# A nanobody against the loops of a DNA specificity protein

A surface made mostly of loops poses a mixed chemical problem: exposed backbone groups need hydrogen-bond partners, nonpolar side chains need cover, and charged ones need compatible neighbours. Such was the site on this target, a type I restriction modification DNA specificity domain-containing protein from Bacillota. All structures and binding effects described here were computed rather than measured.

Target sequence: MSKLDDLIKEFCTNGVEYLKVKDIYTRLKGTSITAGKMKEIETKNGEIRIFAGGKTVINAKEDDIPNANITRVPAVLVQSRGVIDVIYFESPFTFKNEMWAYTHEKTTTVKYLYYVLKF

Starting nanobody: QVQLQESGGGLVQAGGSLRLSCAASERINRKWIMGWFRQAPGREREFLAQIIGSGDYTYYAESVKDRTTISRDNAKNTVYLEMNNLNADDTGIYFCAAVRSNGQYRRDSLDYWGQGTQVTVSS

Here is the predicted structure of the unmutated complex.
Amino acid sequence: MSKLDDLIKEFCTNGVEYLKVKDIYTRLKGTSITAGKMKEIETKNGEIRIFAGGKTVINAKEDDIPNANITRVPAVLVQSRGVIDVIYFESPFTFKNEMWAYTHEKTTTVKYLYYVLKF
Amino acid sequence: QVQLQESGGGLVQAGGSLRLSCAASERINRKWIMGWFRQAPGREREFLAQIIGSGDYTYYAESVKDRTTISRDNAKNTVYLEMNNLNADDTGIYFCAAVRSNGQYRRDSLDYWGQGTQVTVSS
């Protein structure tokens, strides 16, 4: 537990822990989008999940998301400030740039990161 | 340059199954994402399924996930699509497509497409 907390805090405060995660996992790019735009494009029929800080989550159609970086593989998402929130997600998604997301070519390795960070 | 060639199309009776193959001209490594799409006459191209190069993650369109399987044989550089319980709405041209990606891509920017294979479902 305390080693996990230390790793998360180093994520937030310096590049050393970032380089360790970078050595194993691929960091994904988020999407620059405002909360107002998210409300505008939200739809139940949207095939893309959009994650934002403060645990905000919506669905939207891919064509409605400006300049989107869409992830289509399993990943772990992490909120970098305040209360640490860790999400494992497998369906198509993007996220606001204030969050971090990581993937690996092996799904079990992505799940391993989720469990390490969750504790 | 990777070339993709689909095969296995043709006439199928309603209620039947199809099994399509997509052969790649070069070795597909772990960073390739392969997918199947289809296009019915007068309609836009529709995503069906994708598989990551290692084969341990698959994703399916909601409309077909209950009756569709995507798989791959790395030794043969081939990806397969199997679909069961066919009906007339499954008639169309089926395309294999590929992208080299870290898992982030838009559907309208896939790098390589096959020429397609016709599937016709008779009632």

Residues are numbered sequentially along each chain, without an antibody numbering scheme. Each mutant was made from the running best and compared with it.

## CDR2 and CDR3 around the target's Arg72

The Q50W mutation was predicted to be strongly detrimental. The binder's Gln50, in CDR2, had hydrogen-bonded to the backbone of target Arg72, whereas the tryptophan mutant could not be placed reliably on the target. A bulky indole probably could not reproduce that polar contact in the space available.

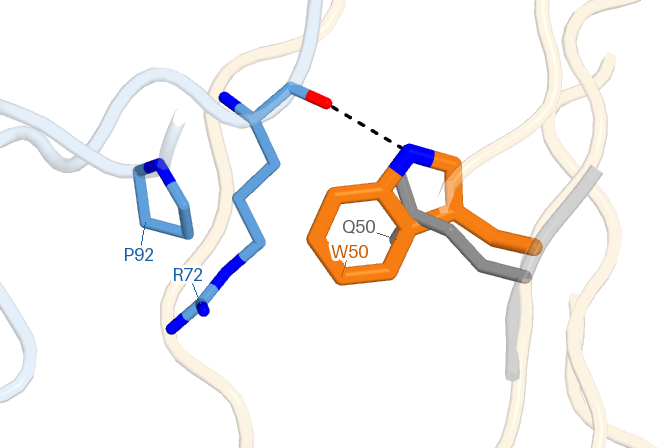
Q50W near target Arg72 and Pro92, with the old side chain in gray, the new one in orange and target residues in blue. Dashes in these pictures mark polar contacts in a single prediction; some don't hold up in repeat predictions, and the text doesn't count them.

With G103Q, predicted binding weakened sharply. The binder's Gly103, in CDR3, had formed a backbone-to-backbone hydrogen bond with target Arg72, and the mutant yielded no trustworthy complex. Glycine allows close approach and unusual backbone angles, either of which this pairing may have required.

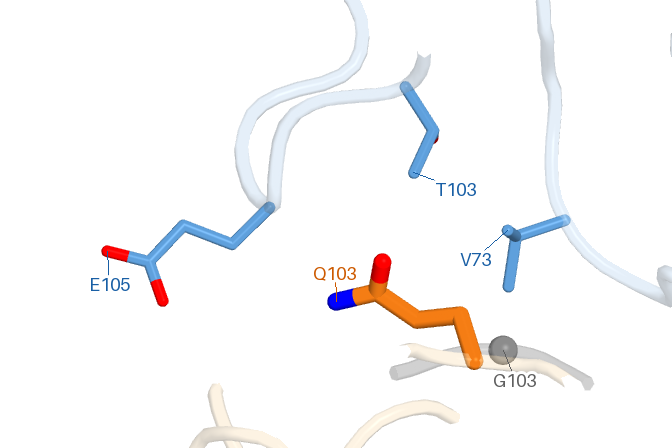
G103Q with target Val73, Thr103 and Glu105.

The Q104E mutant's expected affinity sank far below the running best. The binder's Gln104 had rested against target Leu28, Ile70 and Thr71, hydrogen-bonding to Thr71 and the Lys29 backbone. Glutamate bonded to the backbone of target Lys29 and Gly30, but lost the Ile70 contact and the Thr71 bond. A carboxylate lacks the amide's hydrogen-bond donor and is costlier to bury, which may have outweighed the new contacts here and elsewhere.

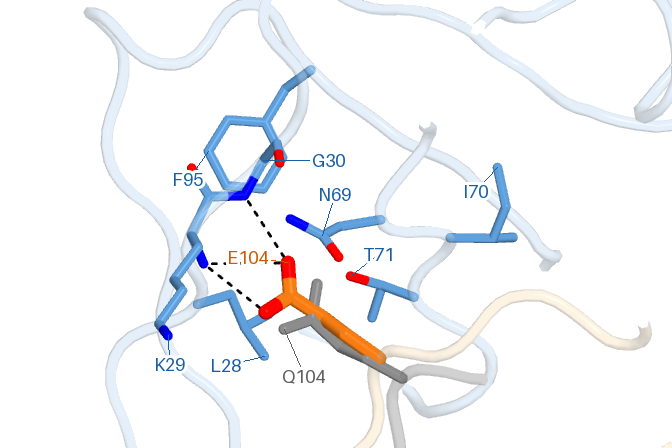
Q104E among target Leu28, Lys29, Gly30, Asn69, Ile70 and Thr71.

Y57D seemed, in the model, to hurt binding badly. The binder's Tyr57, in CDR2, had lain against target Pro74 and hydrogen-bonded to the Glu90 backbone; with aspartate, no dependable arrangement emerged. A short, charged side chain was probably poor cover for the proline.

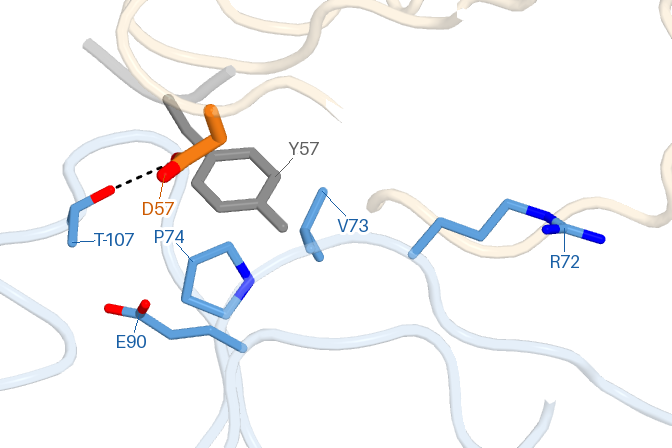
Y57D with target Val73, Pro74 and Glu90.

## CDR3 and the neighbouring CDR1

The computed verdict on L110F was strongly unfavourable. Neither leucine nor phenylalanine at this CDR3 position touched the target consistently. Elsewhere, the binder's Tyr57 lost its bond to target Glu90 while gaining contact with Val73, and the binder's Asn102 met target Thr26. These changes did not clearly explain so large a loss, though the ring may have altered the loop's shape.

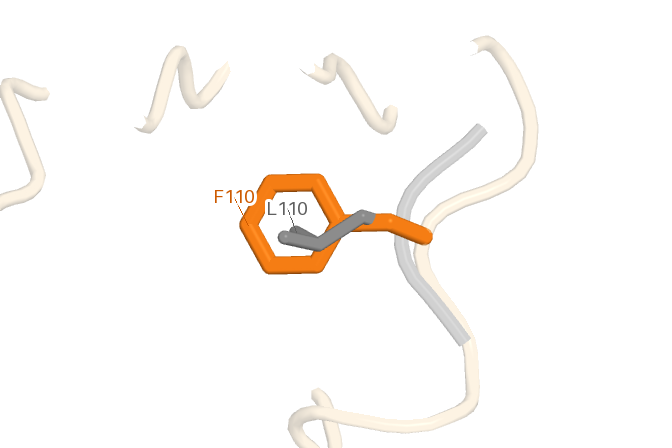
L110F, with no target residue close enough to be drawn.

With G103T, modelled binding fell steeply. The complex could no longer be predicted with confidence, leaving no evidence of the binder's backbone bond from position 103 to target Arg72. Even a modest side chain appeared to be too much here.

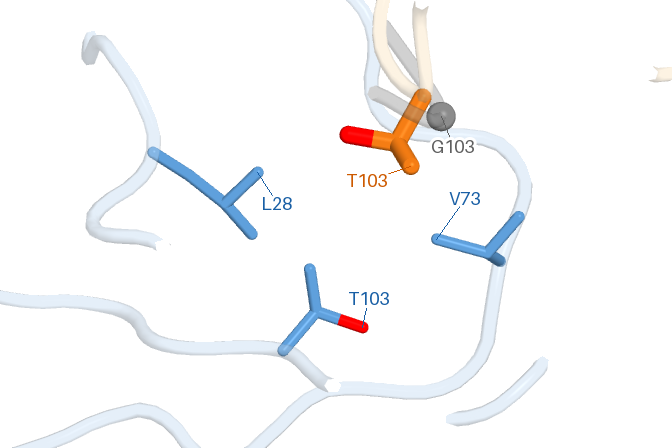
G103T with target Leu28, Val73 and Thr103.

The G103L mutant's predicted affinity dropped below the running best. Leucine touched target Thr103, His104 and Glu105, but the nanobody shifted, and the hydrogen bonds from binder positions 103 and 50 to the target's Arg72 backbone disappeared. The side chain apparently found room only at the expense of the original alignment.

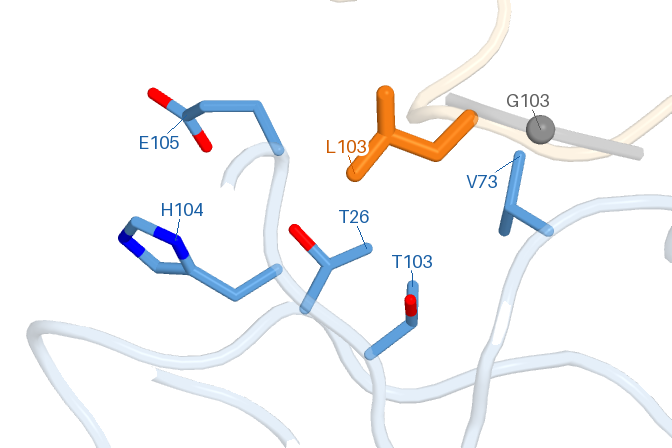
G103L with target Val73, Thr103, His104 and Glu105.

R30V seemed not to matter for predicted binding. The binder's Arg30, in CDR1, had formed a salt bridge with target Glu105. Valine still touched that residue without the charge pairing, and the binder's Asn102 gained contact with target Thr26. The bridge may have contributed little, as is common for ion pairs exposed to water. The running best kept arginine.

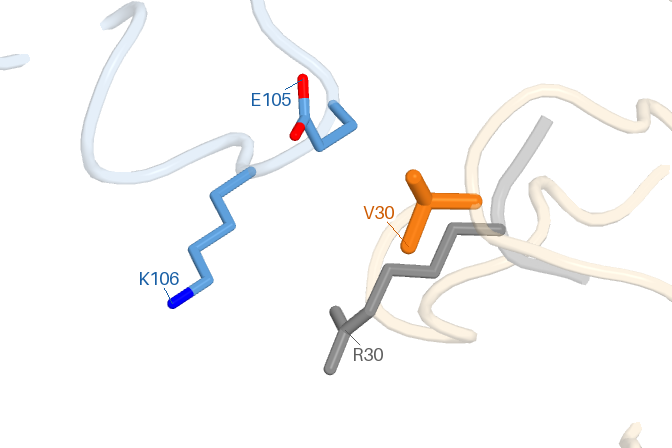
R30V with target Glu105 and Lys106.

Y105N was judged highly detrimental in the prediction. The binder's Tyr105, in CDR3, had used its backbone to hydrogen-bond with target Ile70 and Arg72, while also lying against that arginine. The asparagine mutant gave no credible complex, suggesting that the backbone bonds needed support from the ring.

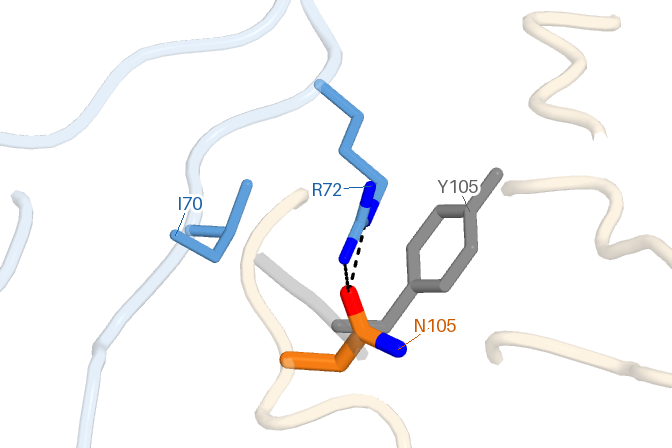
Y105N with target Ile70 and Arg72.

## The CDR2 face over Val73 and Pro74

With Y57L, predicted binding weakened greatly. Leucine kept the binder's contact with target Pro74 but lost the hydrogen bond to the Glu90 backbone. Nonpolar character alone was apparently insufficient.

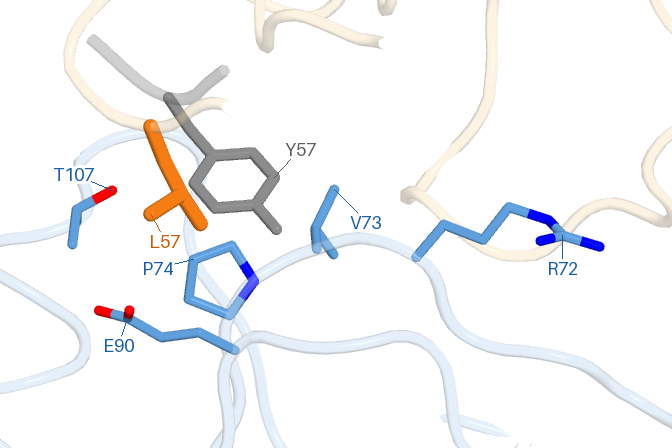
Y57L with target Val73, Pro74 and Glu90.

The Y57F mutant's expected affinity rose above the running best. Phenylalanine also gave up the bond to target Glu90, yet it lay against Val73, Pro74 and Glu90 together. The missing hydroxyl was therefore unlikely to explain the leucine result. Taken with aspartate and leucine, this suggested that the patch favoured a broad, flat ring. Y57F was carried forward.

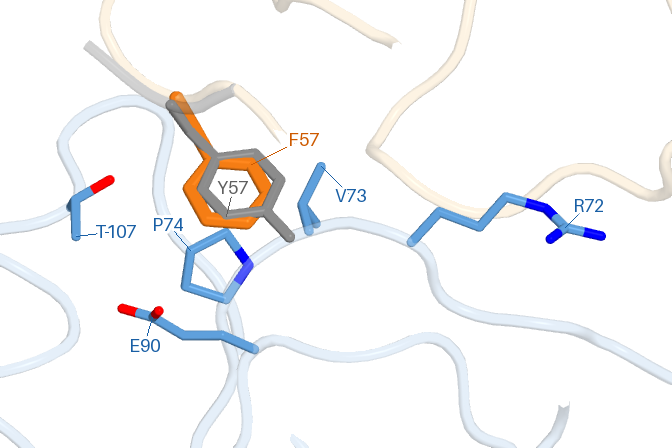
Y57F with target Val73, Pro74 and Glu90.

I52T seemed to help binding, according to the model. The binder's Ile52 had pressed against target Val73, whereas the smaller threonine only grazed it. A reduced contact did not explain the gain, although threonine may have eased crowding now that the binder's Phe57 also reached Val73. I52T joined Y57F in the running best.

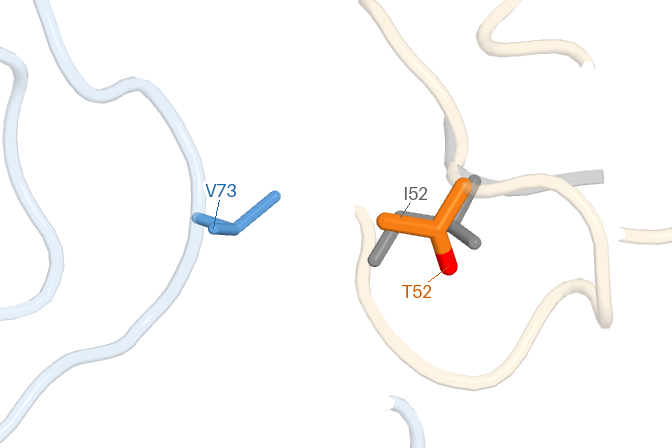
I52T beside target Val73.

## CDR3 along the stretch from Glu62 to Arg72

R106N received a strongly negative computed verdict. The binder's Arg106 had hydrogen-bonded to the backbone of target Ile65. Asparagine instead bonded to target Asn67 and Asn69 and touched Ala68. Other contacts formed too, but in CDR2, Asp56 lost interactions with target Lys106 and Thr107, and Tyr59 left target Ser91. The shorter side chain may have drawn the binder toward nearer partners at the expense of CDR2.

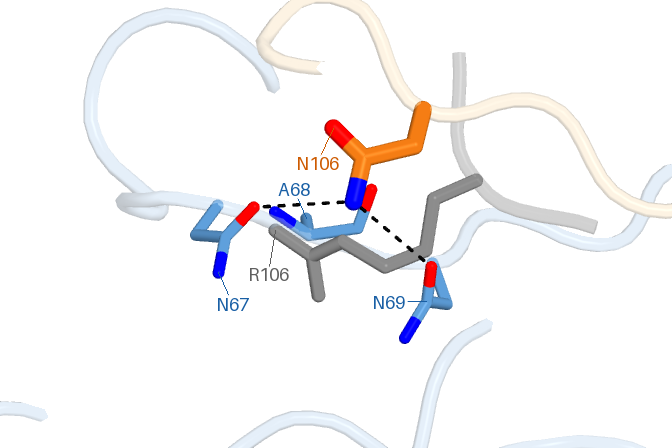
R106N with target Asn67, Ala68 and Asn69, the old binder laid onto the new pose.

With Y105I, modelled binding deteriorated severely. The binder's tyrosine contacts with target Ile70 and Arg72 gave way to an uncertain placement. Isoleucine is nonpolar, but probably could not replace a flat aromatic face against arginine.

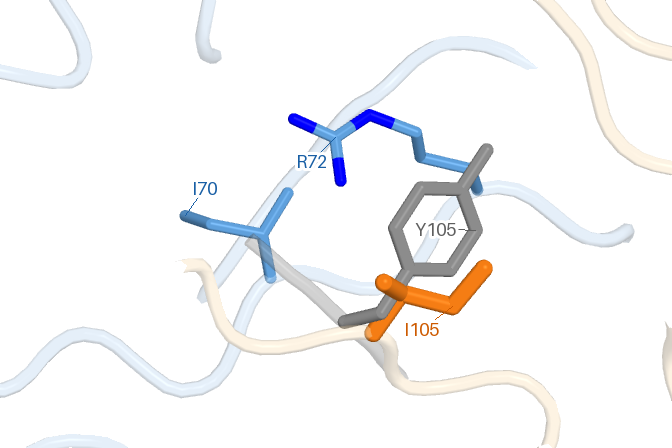
Y105I with target Ile70 and Arg72.

The Y105Q mutant's predicted affinity fell well below the running best. Glutamine preserved the backbone bond to target Ile70 but lost tyrosine's interactions with Arg72. The binder's Gly103 also lost its bond to that arginine, and Gln104 its contact with target Ile70. The ring thus appeared to help hold its neighbours in place.

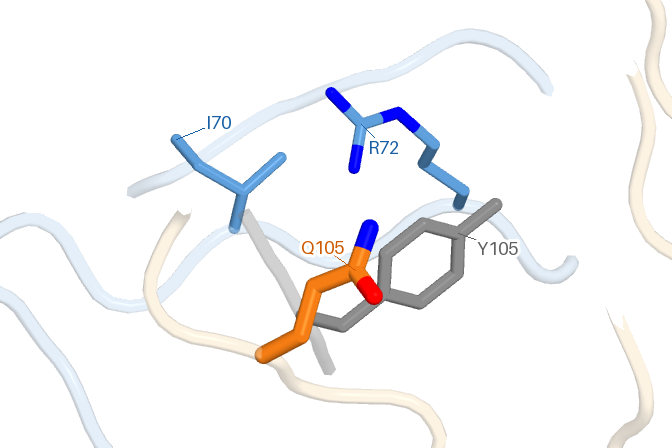
Y105Q with target Ile70 and Arg72.

R107H appeared to benefit computed binding. The binder's Arg107 had lain against target Arg72, bringing like charges together. Histidine kept that contact and the bond from its own backbone to target Glu62, and added a hydrogen bond to Arg72; the binder's Arg106 also gained contact with target Pro66. A mostly neutral imidazole probably replaced repulsion with a useful polar interaction. R107H was carried forward.

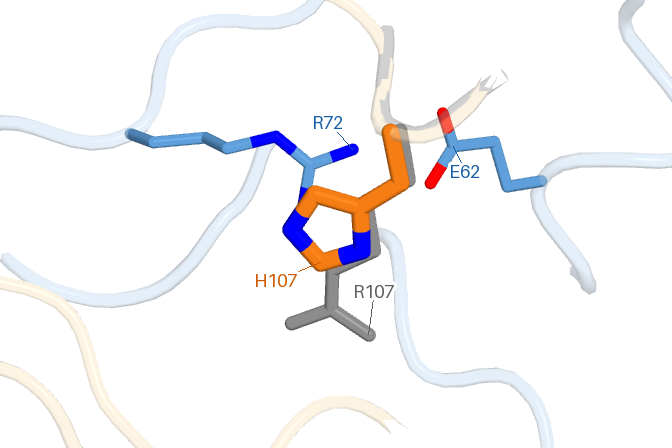
R107H with target Glu62 and Arg72.

The predicted effect of Y105P was strongly detrimental. Proline made only glancing contact with target Ile70 and Arg72, and the binder's Arg106 lost its bonds to the backbone of target Glu62 and Ile65. Proline lacks both an aromatic ring and a backbone NH, and probably distorted this part of CDR3.

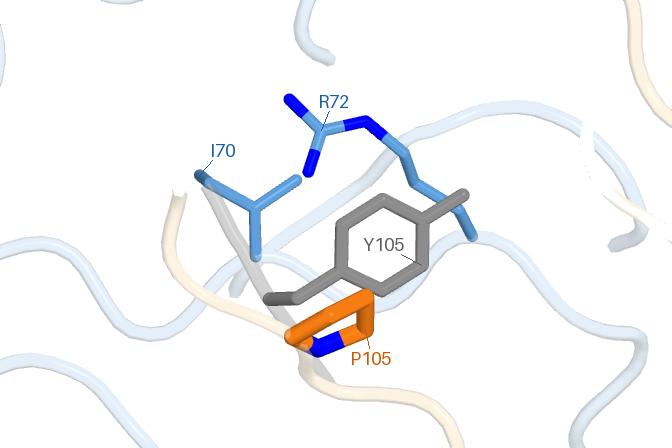
Y105P with target Ile70 and Arg72.

## The assembled interface

The overall best design combined I52T, Y57F and R107H. It was predicted to bind far better than the starting nanobody, with a confidently modelled interface.

Final nanobody: QVQLQESGGGLVQAGGSLRLSCAASERINRKWIMGWFRQAPGREREFLAQITGSGDFTYYAESVKDRTTISRDNAKNTVYLEMNNLNADDTGIYFCAAVRSNGQYRHDSLDYWGQGTQVTVSS

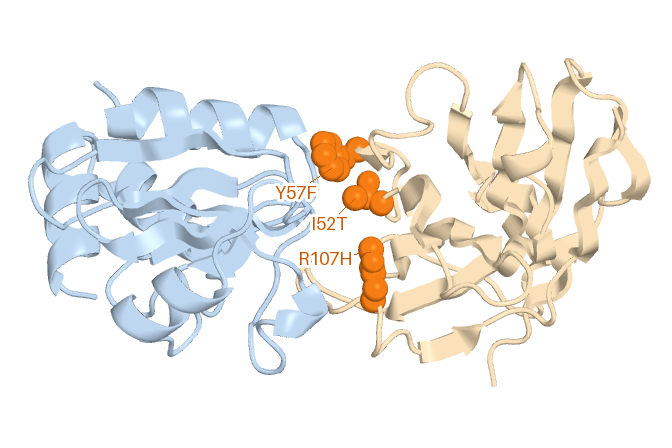
The whole final complex, with the target in pale blue, the binder in pale orange and side chains that differ from the start as orange spheres.

The predictions favoured a CDR3 fitted closely to the target's loop from Ile70 to Arg72. On the binder, this meant glycine at 103, a neutral glutamine amide at 104 and the tyrosine ring at 105. Arginine at 106 reached the backbone of target Glu62, Ile65 and Pro66, while histidine at 107 suited target Arg72 better than another positive charge.

In CDR2, the models favoured glutamine at 50 for the target's Arg72 backbone, the smaller threonine at 52, and phenylalanine at 57 over target Val73 and Pro74. The binder's Asp56 and Tyr59 also contacted the target but were never varied, and the salt bridge from its Arg30 appeared dispensable.

The changes to avoid, by these predictions, were added bulk at binder positions 50, 103 and 110, negative charge at 104, a shortened side chain at 106, and loss of the aromatic ring at 57 or 105.